# An antibody Fv against a 4Fe-4S Wbl-type protein

The surface this antibody covers combines a nonpolar patch of helical residues with loops displaying a histidine and arginines. It belongs to a 4Fe-4S Wbl-type domain-containing protein from Aquamicrobium defluvii. All structures and binding effects here are predicted, and none has been measured.

Target sequence: MFPVRRWPLTDLVWRQFETFDLVMELARVDMACAARMDGGKAMAEARRTCLHCQVRERCRSLLARGAHPGEVMAICPNAHFFAQCARMKDHGSAAPDGPR

Starting Fv: VH: EVKLHQSGAELVNPGASVKISCKAPGYTITDFRTEWVKQRPGHGLEWIGEIYLGKGTINYNEKFKDKATFTADTSSNTAYMQLSSLTSDDSAVYYCAKDDFVYWGQGTTVTVSS VL: DIELTQSPSSMYASLGERVTITCKASQDIMVYLNWFQQKPGKSPKTLIYHADQLKDGVPSRFSGSGSGQDYSLIISSLEFEDMGIYYCLQNFNVPFTFGGGTKLELK

The two are predicted to dock like this:
Amino acid sequence: MFPVRRWPLTDLVWRQFETFDLVMELARVDMACAARMDGGKAMAEARRTCLHCQVRERCRSLLARGAHPGEVMAICPNAHFFAQCARMKDHGSAAPDGPR
Amino acid sequence: EVKLHQSGAELVNPGASVKISCKAPGYTITDFRTEWVKQRPGHGLEWIGEIYLGKGTINYNEKFKDKATFTADTSSNTAYMQLSSLTSDDSAVYYCAKDDFVYWGQGTTVTVSS
Amino acid sequence: DIELTQSPSSMYASLGERVTITCKASQDIMVYLNWFQQKPGKSPKTLIYHADQLKDGVPSRFSGSGSGQDYSLIISSLEFEDMGIYYCLQNFNVPFTFGGGTKLELK
Repeated sequence: MFPVRRWPLTDLVWRQFETFDLVMELARVDMACAARMDGGKAMAEARRTCLHCQVRERCRSLLARGAHPGEVMAICPNAHFFAQCARMKDHGSAAPDGPR
Repeated sequence: EVKLHQSGAELVNPGASVKISCKAPGYTITDFRTEWVKQRPGHGLEWIGEIYLGKGTINYNEKFKDKATFTADTSSNTAYMQLSSLTSDDSAVYYCAKDDFVYWGQGTTVTVSS
Repeated sequence: DIELTQSPSSMYASLGERVTITCKASQDIMVYLNWFQQKPGKSPKTLIYHADQLKDGVPSRFSGSGSGQDYSLIISSLEFEDMGIYYCLQNFNVPFTFGGGTKLELK
């Protein structure tokens, strides 16, 4: 039984979307902040930058080794964008009982 | 409270080596980093480095890379730090901690005789 | 290396007083900051991780706040058992670094 192979371009896109999401999680990015910045244009540009990233193999290697956020941010072209929206998550931290 | 168990105090001669153990009965050491910290009066707290056995990663603070060596034993769920070529500057309390520093060992006092 | 400047270095406070201890990082550390308490002869006891997450079992009078470079530990109403030395620690980037400590004594 052989695994189903994806088209090479589709695999690259999926990998970079996954990589972007992993870096956002590592940077503790508040998704609401990131999605609203510059009317959504900042997020769209950041994803495009990550898709064309010249250091994507270095970035994935750092993530695979369990690198700390500062190590990834030192090479990431989106580091400034992520830092602007780094927040403590309150989702799932307590039972909802009102606006936050 | 404290879930990391370190080996006992050491009194050693200059130039010798010492190996400090850090047992982690509350979690599997391959799943998390083990952090090592030195505390001396007048010098504050210093990060020595870390080992992440499950990822095959070891990071040393440059200050300690020729002083400390990290190992671990998965069968005993124990991390180790060896300190070599001991001098009086190495007399301190040494702590291990889990990767998020939420849990700390009780500390191991190393005294290098003069 | 990321420097943490902790203020004050020592202080006296009365029971029931609100106490604020600050920690300033030399760069943005993206809320990767822990606060811990140490009593003489004891190991560190972590109070807060990720800037404002209270460790289970820590009294609710302790809280943390901050982002970017500026962080605070707050004790809303000081109790006798809160005497000791408080430290901040950043785990954003290696080498990890500690604040110089704040000795808190009863007035």

HC and LC denote the binder's heavy and light chains, each numbered sequentially. At the start, HC R33 and E50 hydrogen-bond to target H68, and LC F96 rests against it. LC M30 and F92 cover the patch around target M73, while LC Y32 and H50 meet target R28. Each round is compared with the current lead, initially this design.

## Round 1: HC R33M, LC M30L

HC R33M with LC M30L ranks far worse, and no reliable pose emerges. Methionine cannot reproduce the arginine's hydrogen bonds to target H68 and the G66 backbone. Branched leucine may also fit less well against target A27, M73 and F82. Either could be responsible.

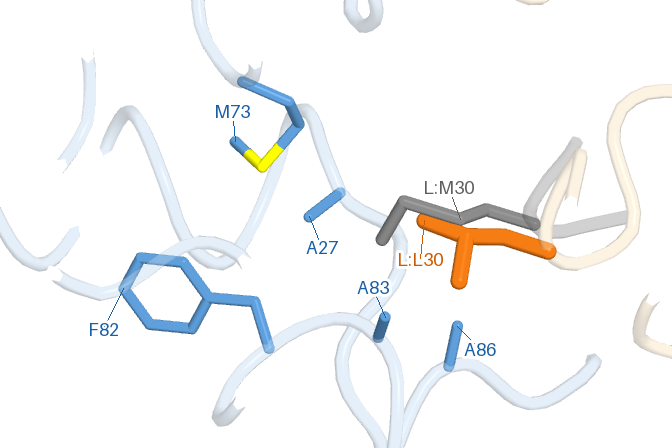
LC M30L, overlaid on the earlier pose near target A27, M73 and F82, with the old side chain gray, the new one orange and target residues blue. Dashes in these pictures mark polar contacts in a single prediction; the text goes by what most predictions agree on, which may be fewer bonds.

## Round 2: HC R33T, LC Y32S

Shrinking HC R33 to threonine and LC Y32 to serine is predicted to be severely damaging, leaving the placement uncertain. Threonine probably cannot reach target H68, and serine lacks the ring that lay against target R28 and P69.

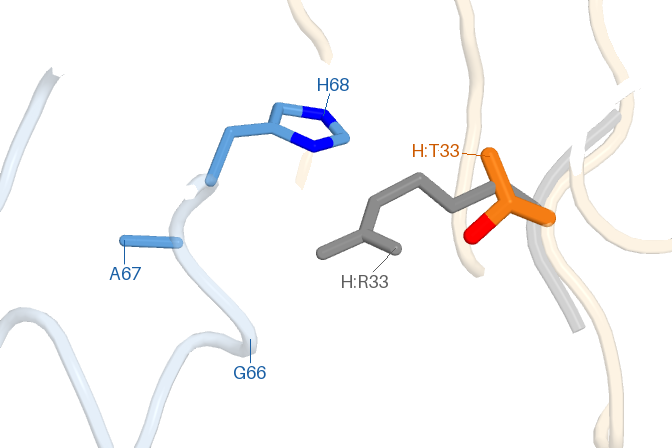
HC R33T, overlaid on the earlier pose beside target G66 and H68.

## Round 3: HC F32K, LC Q53E, LC N93R

The variant with HC F32K, LC Q53E and LC N93R is predicted to bind more tightly and becomes the current lead. The pose shifts. LC E53 gives up glutamine's contact with target M88 and only grazes K89, though its charge may suit this basic neighborhood. LC R93 stays against target G70, while the hydrogen bond to E71 now comes from the LC V94 backbone. HC 32 has no lasting contact either way. No single change can take the credit.

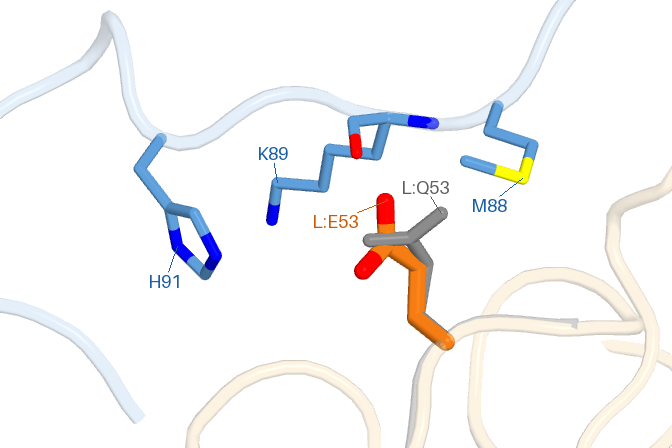
LC Q53E near target M88 and K89, with the old binder overlaid on the new pose.

## Round 4: HC R33W, LC F96S

Combining HC R33W and LC F96S is predicted to destabilize the complex greatly, and the pose is unresolved. Both original residues touch target H68. Rigid tryptophan probably cannot mimic arginine's hydrogen bonds, and serine removes an aromatic neighbor of the histidine.

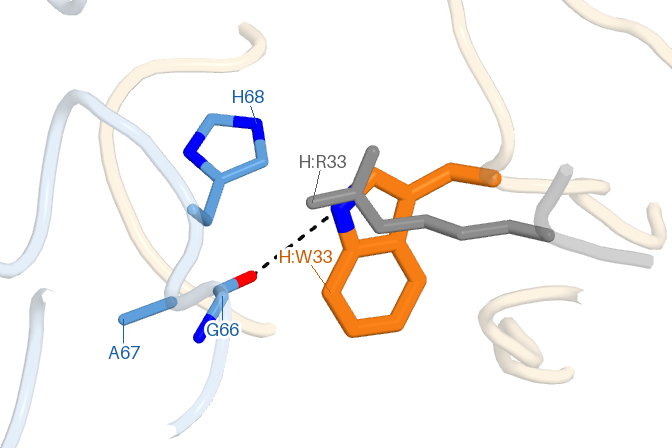
HC R33W beside target G66, A67 and H68.

## Round 5: HC G26R, LC H50L, LC R93L

HC G26R, LC H50L and LC R93L together rank far worse. The leucines still touch target R28 and G70, respectively, with LC L93 also reaching E71, and HC 26 stays off the interface. However, LC V94 loses its bond to target E71, and HC T57 its packing against R65. Nonpolar replacements may suit these charged surroundings poorly, or losing glycine may strain the HC loop.

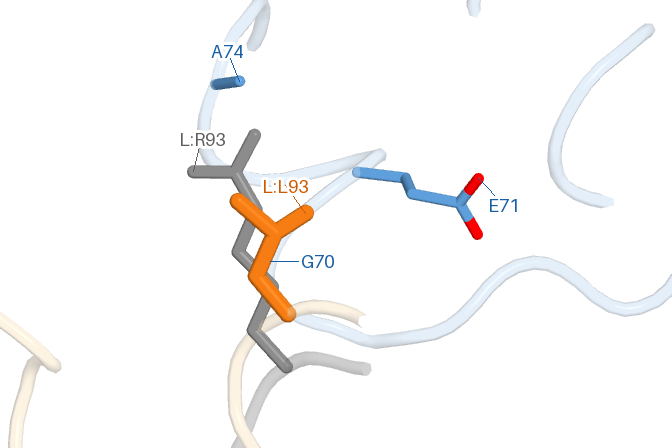
LC R93L near target G70, E71 and A74.

## Round 6: HC K55N, LC Y32L

Pairing HC K55N with LC Y32L is predicted to be very harmful, with no dependable binding mode. Asparagine shortens the side chain lying along target R65. Leucine remains hydrophobic but offers target R28 and P69 no flat face, which may matter more.

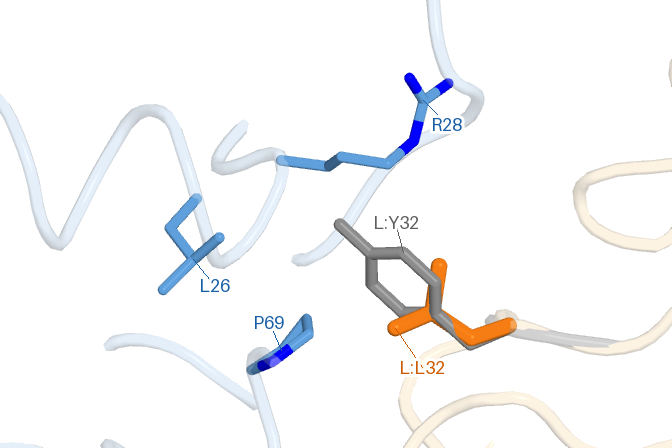
LC Y32L, overlaid on the earlier pose near target L26, R28 and P69.

## Round 7: HC R33Y, LC Y32R, LC V94S

With HC R33Y, LC Y32R and LC V94S, the Fv is predicted to bind much more weakly and finds no convincing pose. The arginine at target H68 is gone, and a new positive charge could repel target R28. LC V94 bonds through its backbone, which serine retains, so it is a less obvious suspect.

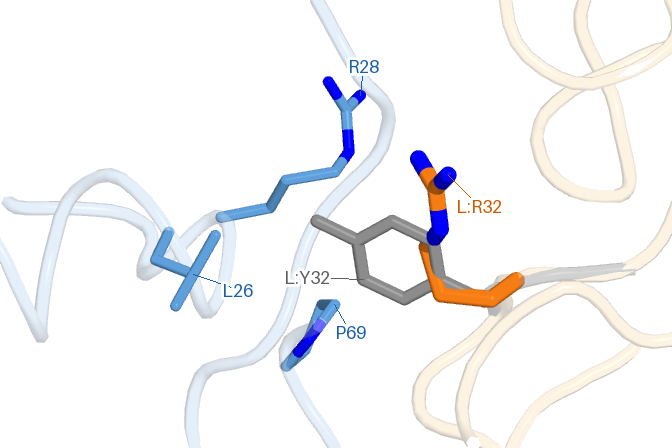
LC Y32R, overlaid on the earlier pose near target L26, R28 and P69.

## Round 8: HC Y27D, HC Y103F, LC D56Q

The combination of HC Y27D, HC Y103F and LC D56Q ranks worse. LC Q56 drops the aspartate's contact with target R100, possibly losing a charge attraction. Neither HC position steadily touches the target, yet HC T57 lets go of target R65, perhaps through altered loop support.

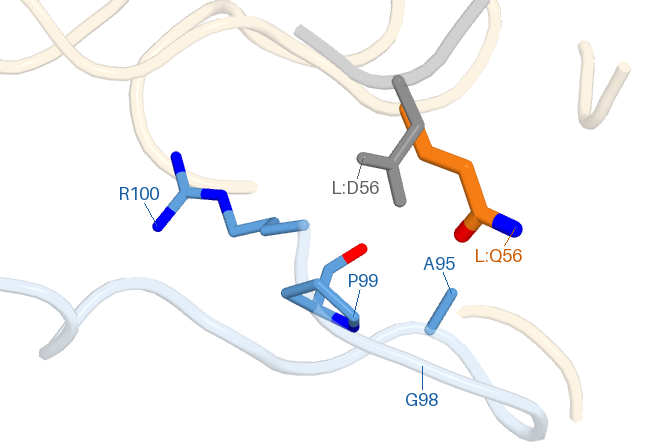
LC D56Q near target P99 and R100.

## Round 9: HC D100E, LC F96L

HC D100E plus LC F96L is predicted to be helpful, and both carry forward. Leucine preserves the packing against target H68, while HC 100 makes no stable contact in either form. The LC N91 backbone gains a bond to target H68, LC V31 reaches R28 and LC Y32 packs against L26, although HC T57 packs less against R65. The gain may reflect this resettling.

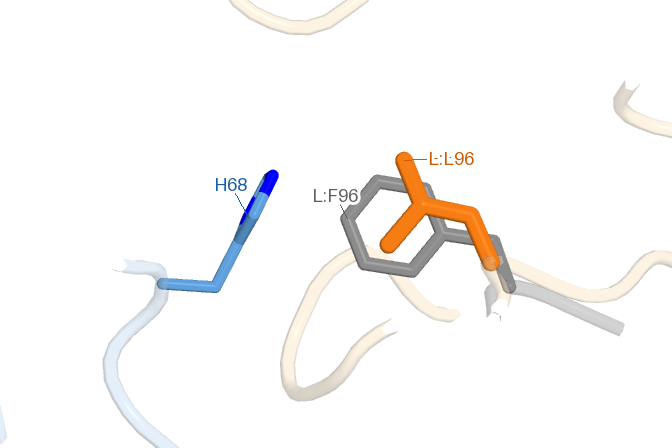
LC F96L against target H68.

## Round 10: HC Y52R, HC T57Y

Introducing HC Y52R and HC T57Y is predicted to be harmful. HC R52 trades contact with target G66 for hydrogen bonds to the A64 and R65 backbones. HC Y57 lies against target R65 and A67 but loses threonine's backbone bond, and HC K55 leaves R65. Crowding or like-charge repulsion may outweigh the new bonds.

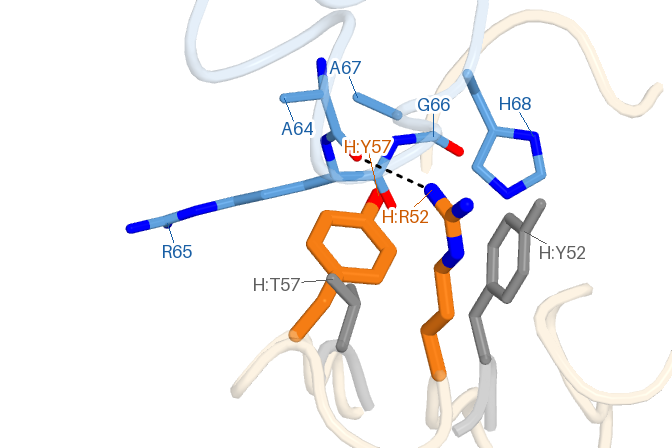
HC Y52R and T57Y along target A64 to H68.

## Round 11: LC Y32F, LC L96F

LC Y32F with the reversion LC L96F is predicted to stabilize the complex and becomes the current lead. Without the hydroxyl, LC F32 loses the bond to the target L26 backbone, but it keeps R28 and P69 and adds A27. This suggests the ring matters more than the hydroxyl. LC F96 still touches target H68, LC N91 and V94 release it, and HC T57 packs on R65 again. Either change could supply the benefit.

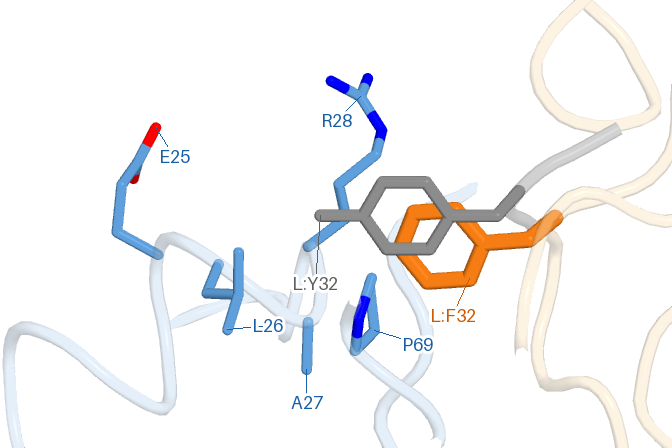
LC Y32F among target L26, A27, R28 and P69.

## Round 12: HC Y52H, LC F92M

The Fv carrying HC Y52H and LC F92M is predicted to bind more weakly. HC H52 no longer holds target G66. LC M92 keeps phenylalanine's contacts with target P69, G70 and M73, but LC M30 loses F82 and LC V94 loses E71. A flexible side chain may brace this patch less well than a ring.

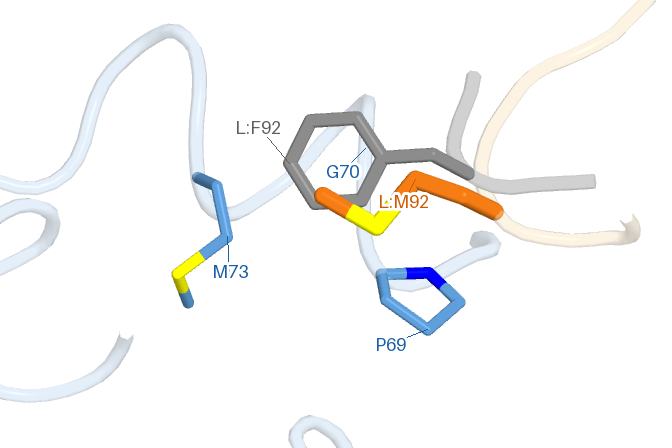
LC F92M against target P69, G70 and M73.

## Round 13: LC F32Y, LC F96Q

Restoring LC Y32 alongside LC F96Q ranks worse. The bond to target L26 returns, as do the LC N91 and V94 contacts with H68, while HC T57 slips off R65. Glutamine still touches target H68, but its polar amide may be a poorer partner. Extra hydrogen bonds do not guarantee a better prediction.

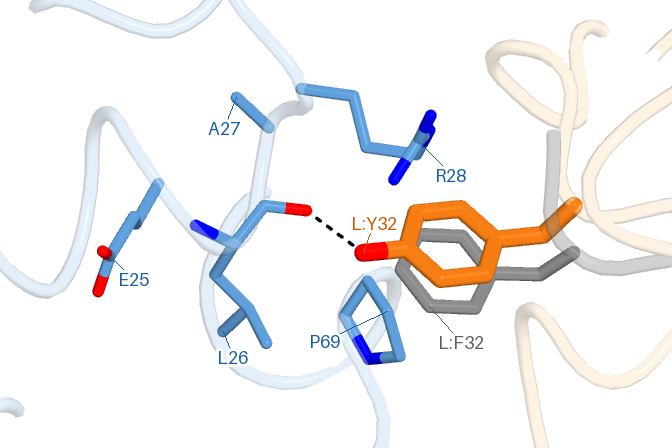
LC F32Y among target L26, A27, R28 and P69.

## Round 14: HC T57N, LC D28N

HC T57N and LC D28N are predicted to be harmless but bring no gain, so neither is kept. HC N57 exchanges packing against target R65 for a bond to its backbone, plausibly an even trade. LC 28 merely brushes target A83 in both forms.

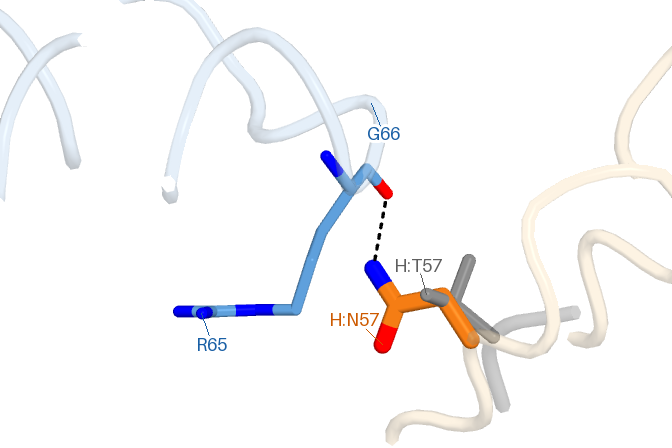
HC T57N beside target R65 and G66.

## Round 15: HC Y52L, LC D52S

Together, HC Y52L and LC D52S are predicted to be tolerated, leaving the current lead in place. HC L52 only skims target R65 and G66, and LC S52 loses the bond to the K89 backbone. Even HC R33 loses its bond to target H68, while LC V31 gains A86. The contacts do not explain why this costs so little.

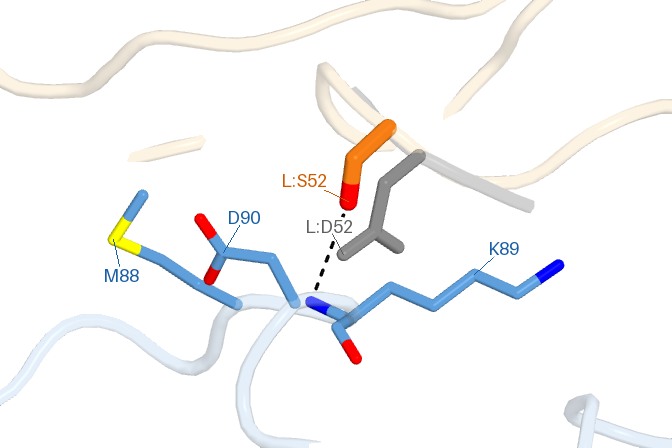
LC D52S near target M88, K89 and D90.

## Round 16: LC F92L, LC V94M, LC F96Y

Making LC F92L, V94M and F96Y at once is predicted to be highly damaging, and no trustworthy pose remains. This loop normally spans target H68 to M73. Removing one ring while enlarging two other side chains may spoil that fit.

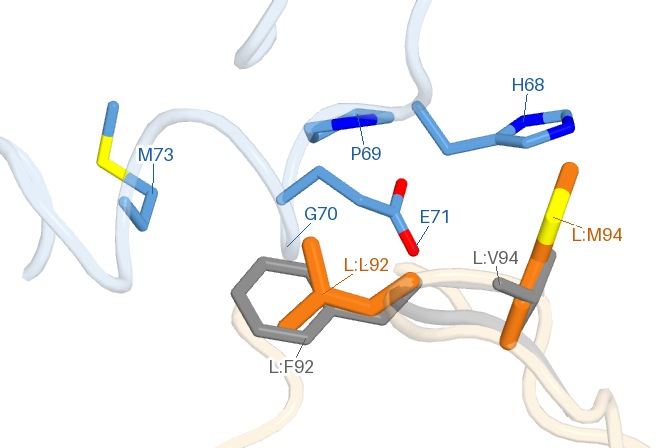
LC F92L and V94M, overlaid on the earlier pose along target H68 to M73.

## What the target wants from a binder

The best design comes from round 11. It carries HC F32K and D100E with LC Y32F, Q53E and N93R, and ranks far better than the start, with a confidently predicted interface.

Final Fv: VH: EVKLHQSGAELVNPGASVKISCKAPGYTITDKRTEWVKQRPGHGLEWIGEIYLGKGTINYNEKFKDKATFTADTSSNTAYMQLSSLTSDDSAVYYCAKDEFVYWGQGTTVTVSS VL: DIELTQSPSSMYASLGERVTITCKASQDIMVFLNWFQQKPGKSPKTLIYHADELKDGVPSRFSGSGSGQDYSLIISSLEFEDMGIYYCLQNFRVPFTFGGGTKLELK

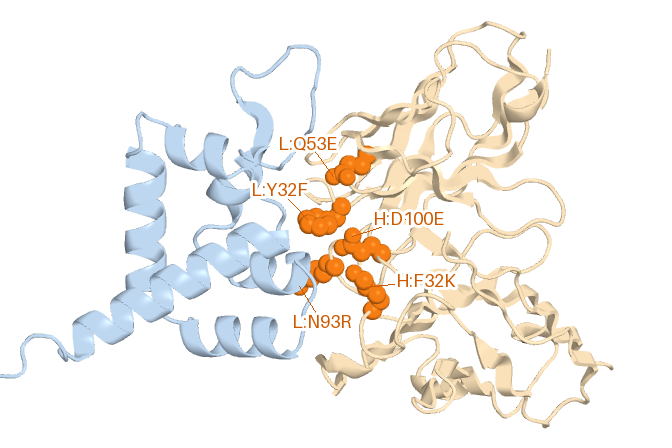
The final complex, with the target pale blue, the binder pale orange and side chains that differ from the start as orange spheres.

The predictions favor surrounding target H68 with the polar HC R33 and E50 and a hydrophobic LC 96, either phenylalanine or leucine. They favor an aromatic ring at LC 32 against target R28 and P69, with LC H50 hydrogen-bonding to R28 and LC E53 forming a salt bridge to it in the final model. The nonpolar patch around target M73 appears to suit LC M30 and F92, and the LC 92 and 94 backbones bond to target G70 and E71.

HC 57, LC 28 and position 52 of both chains allow some variation. The predictions argue against replacing HC R33, removing the ring at LC 32 or 92, putting a polar side chain at LC 96, and crowding target R65. Because every round combines changes, these preferences remain inferences.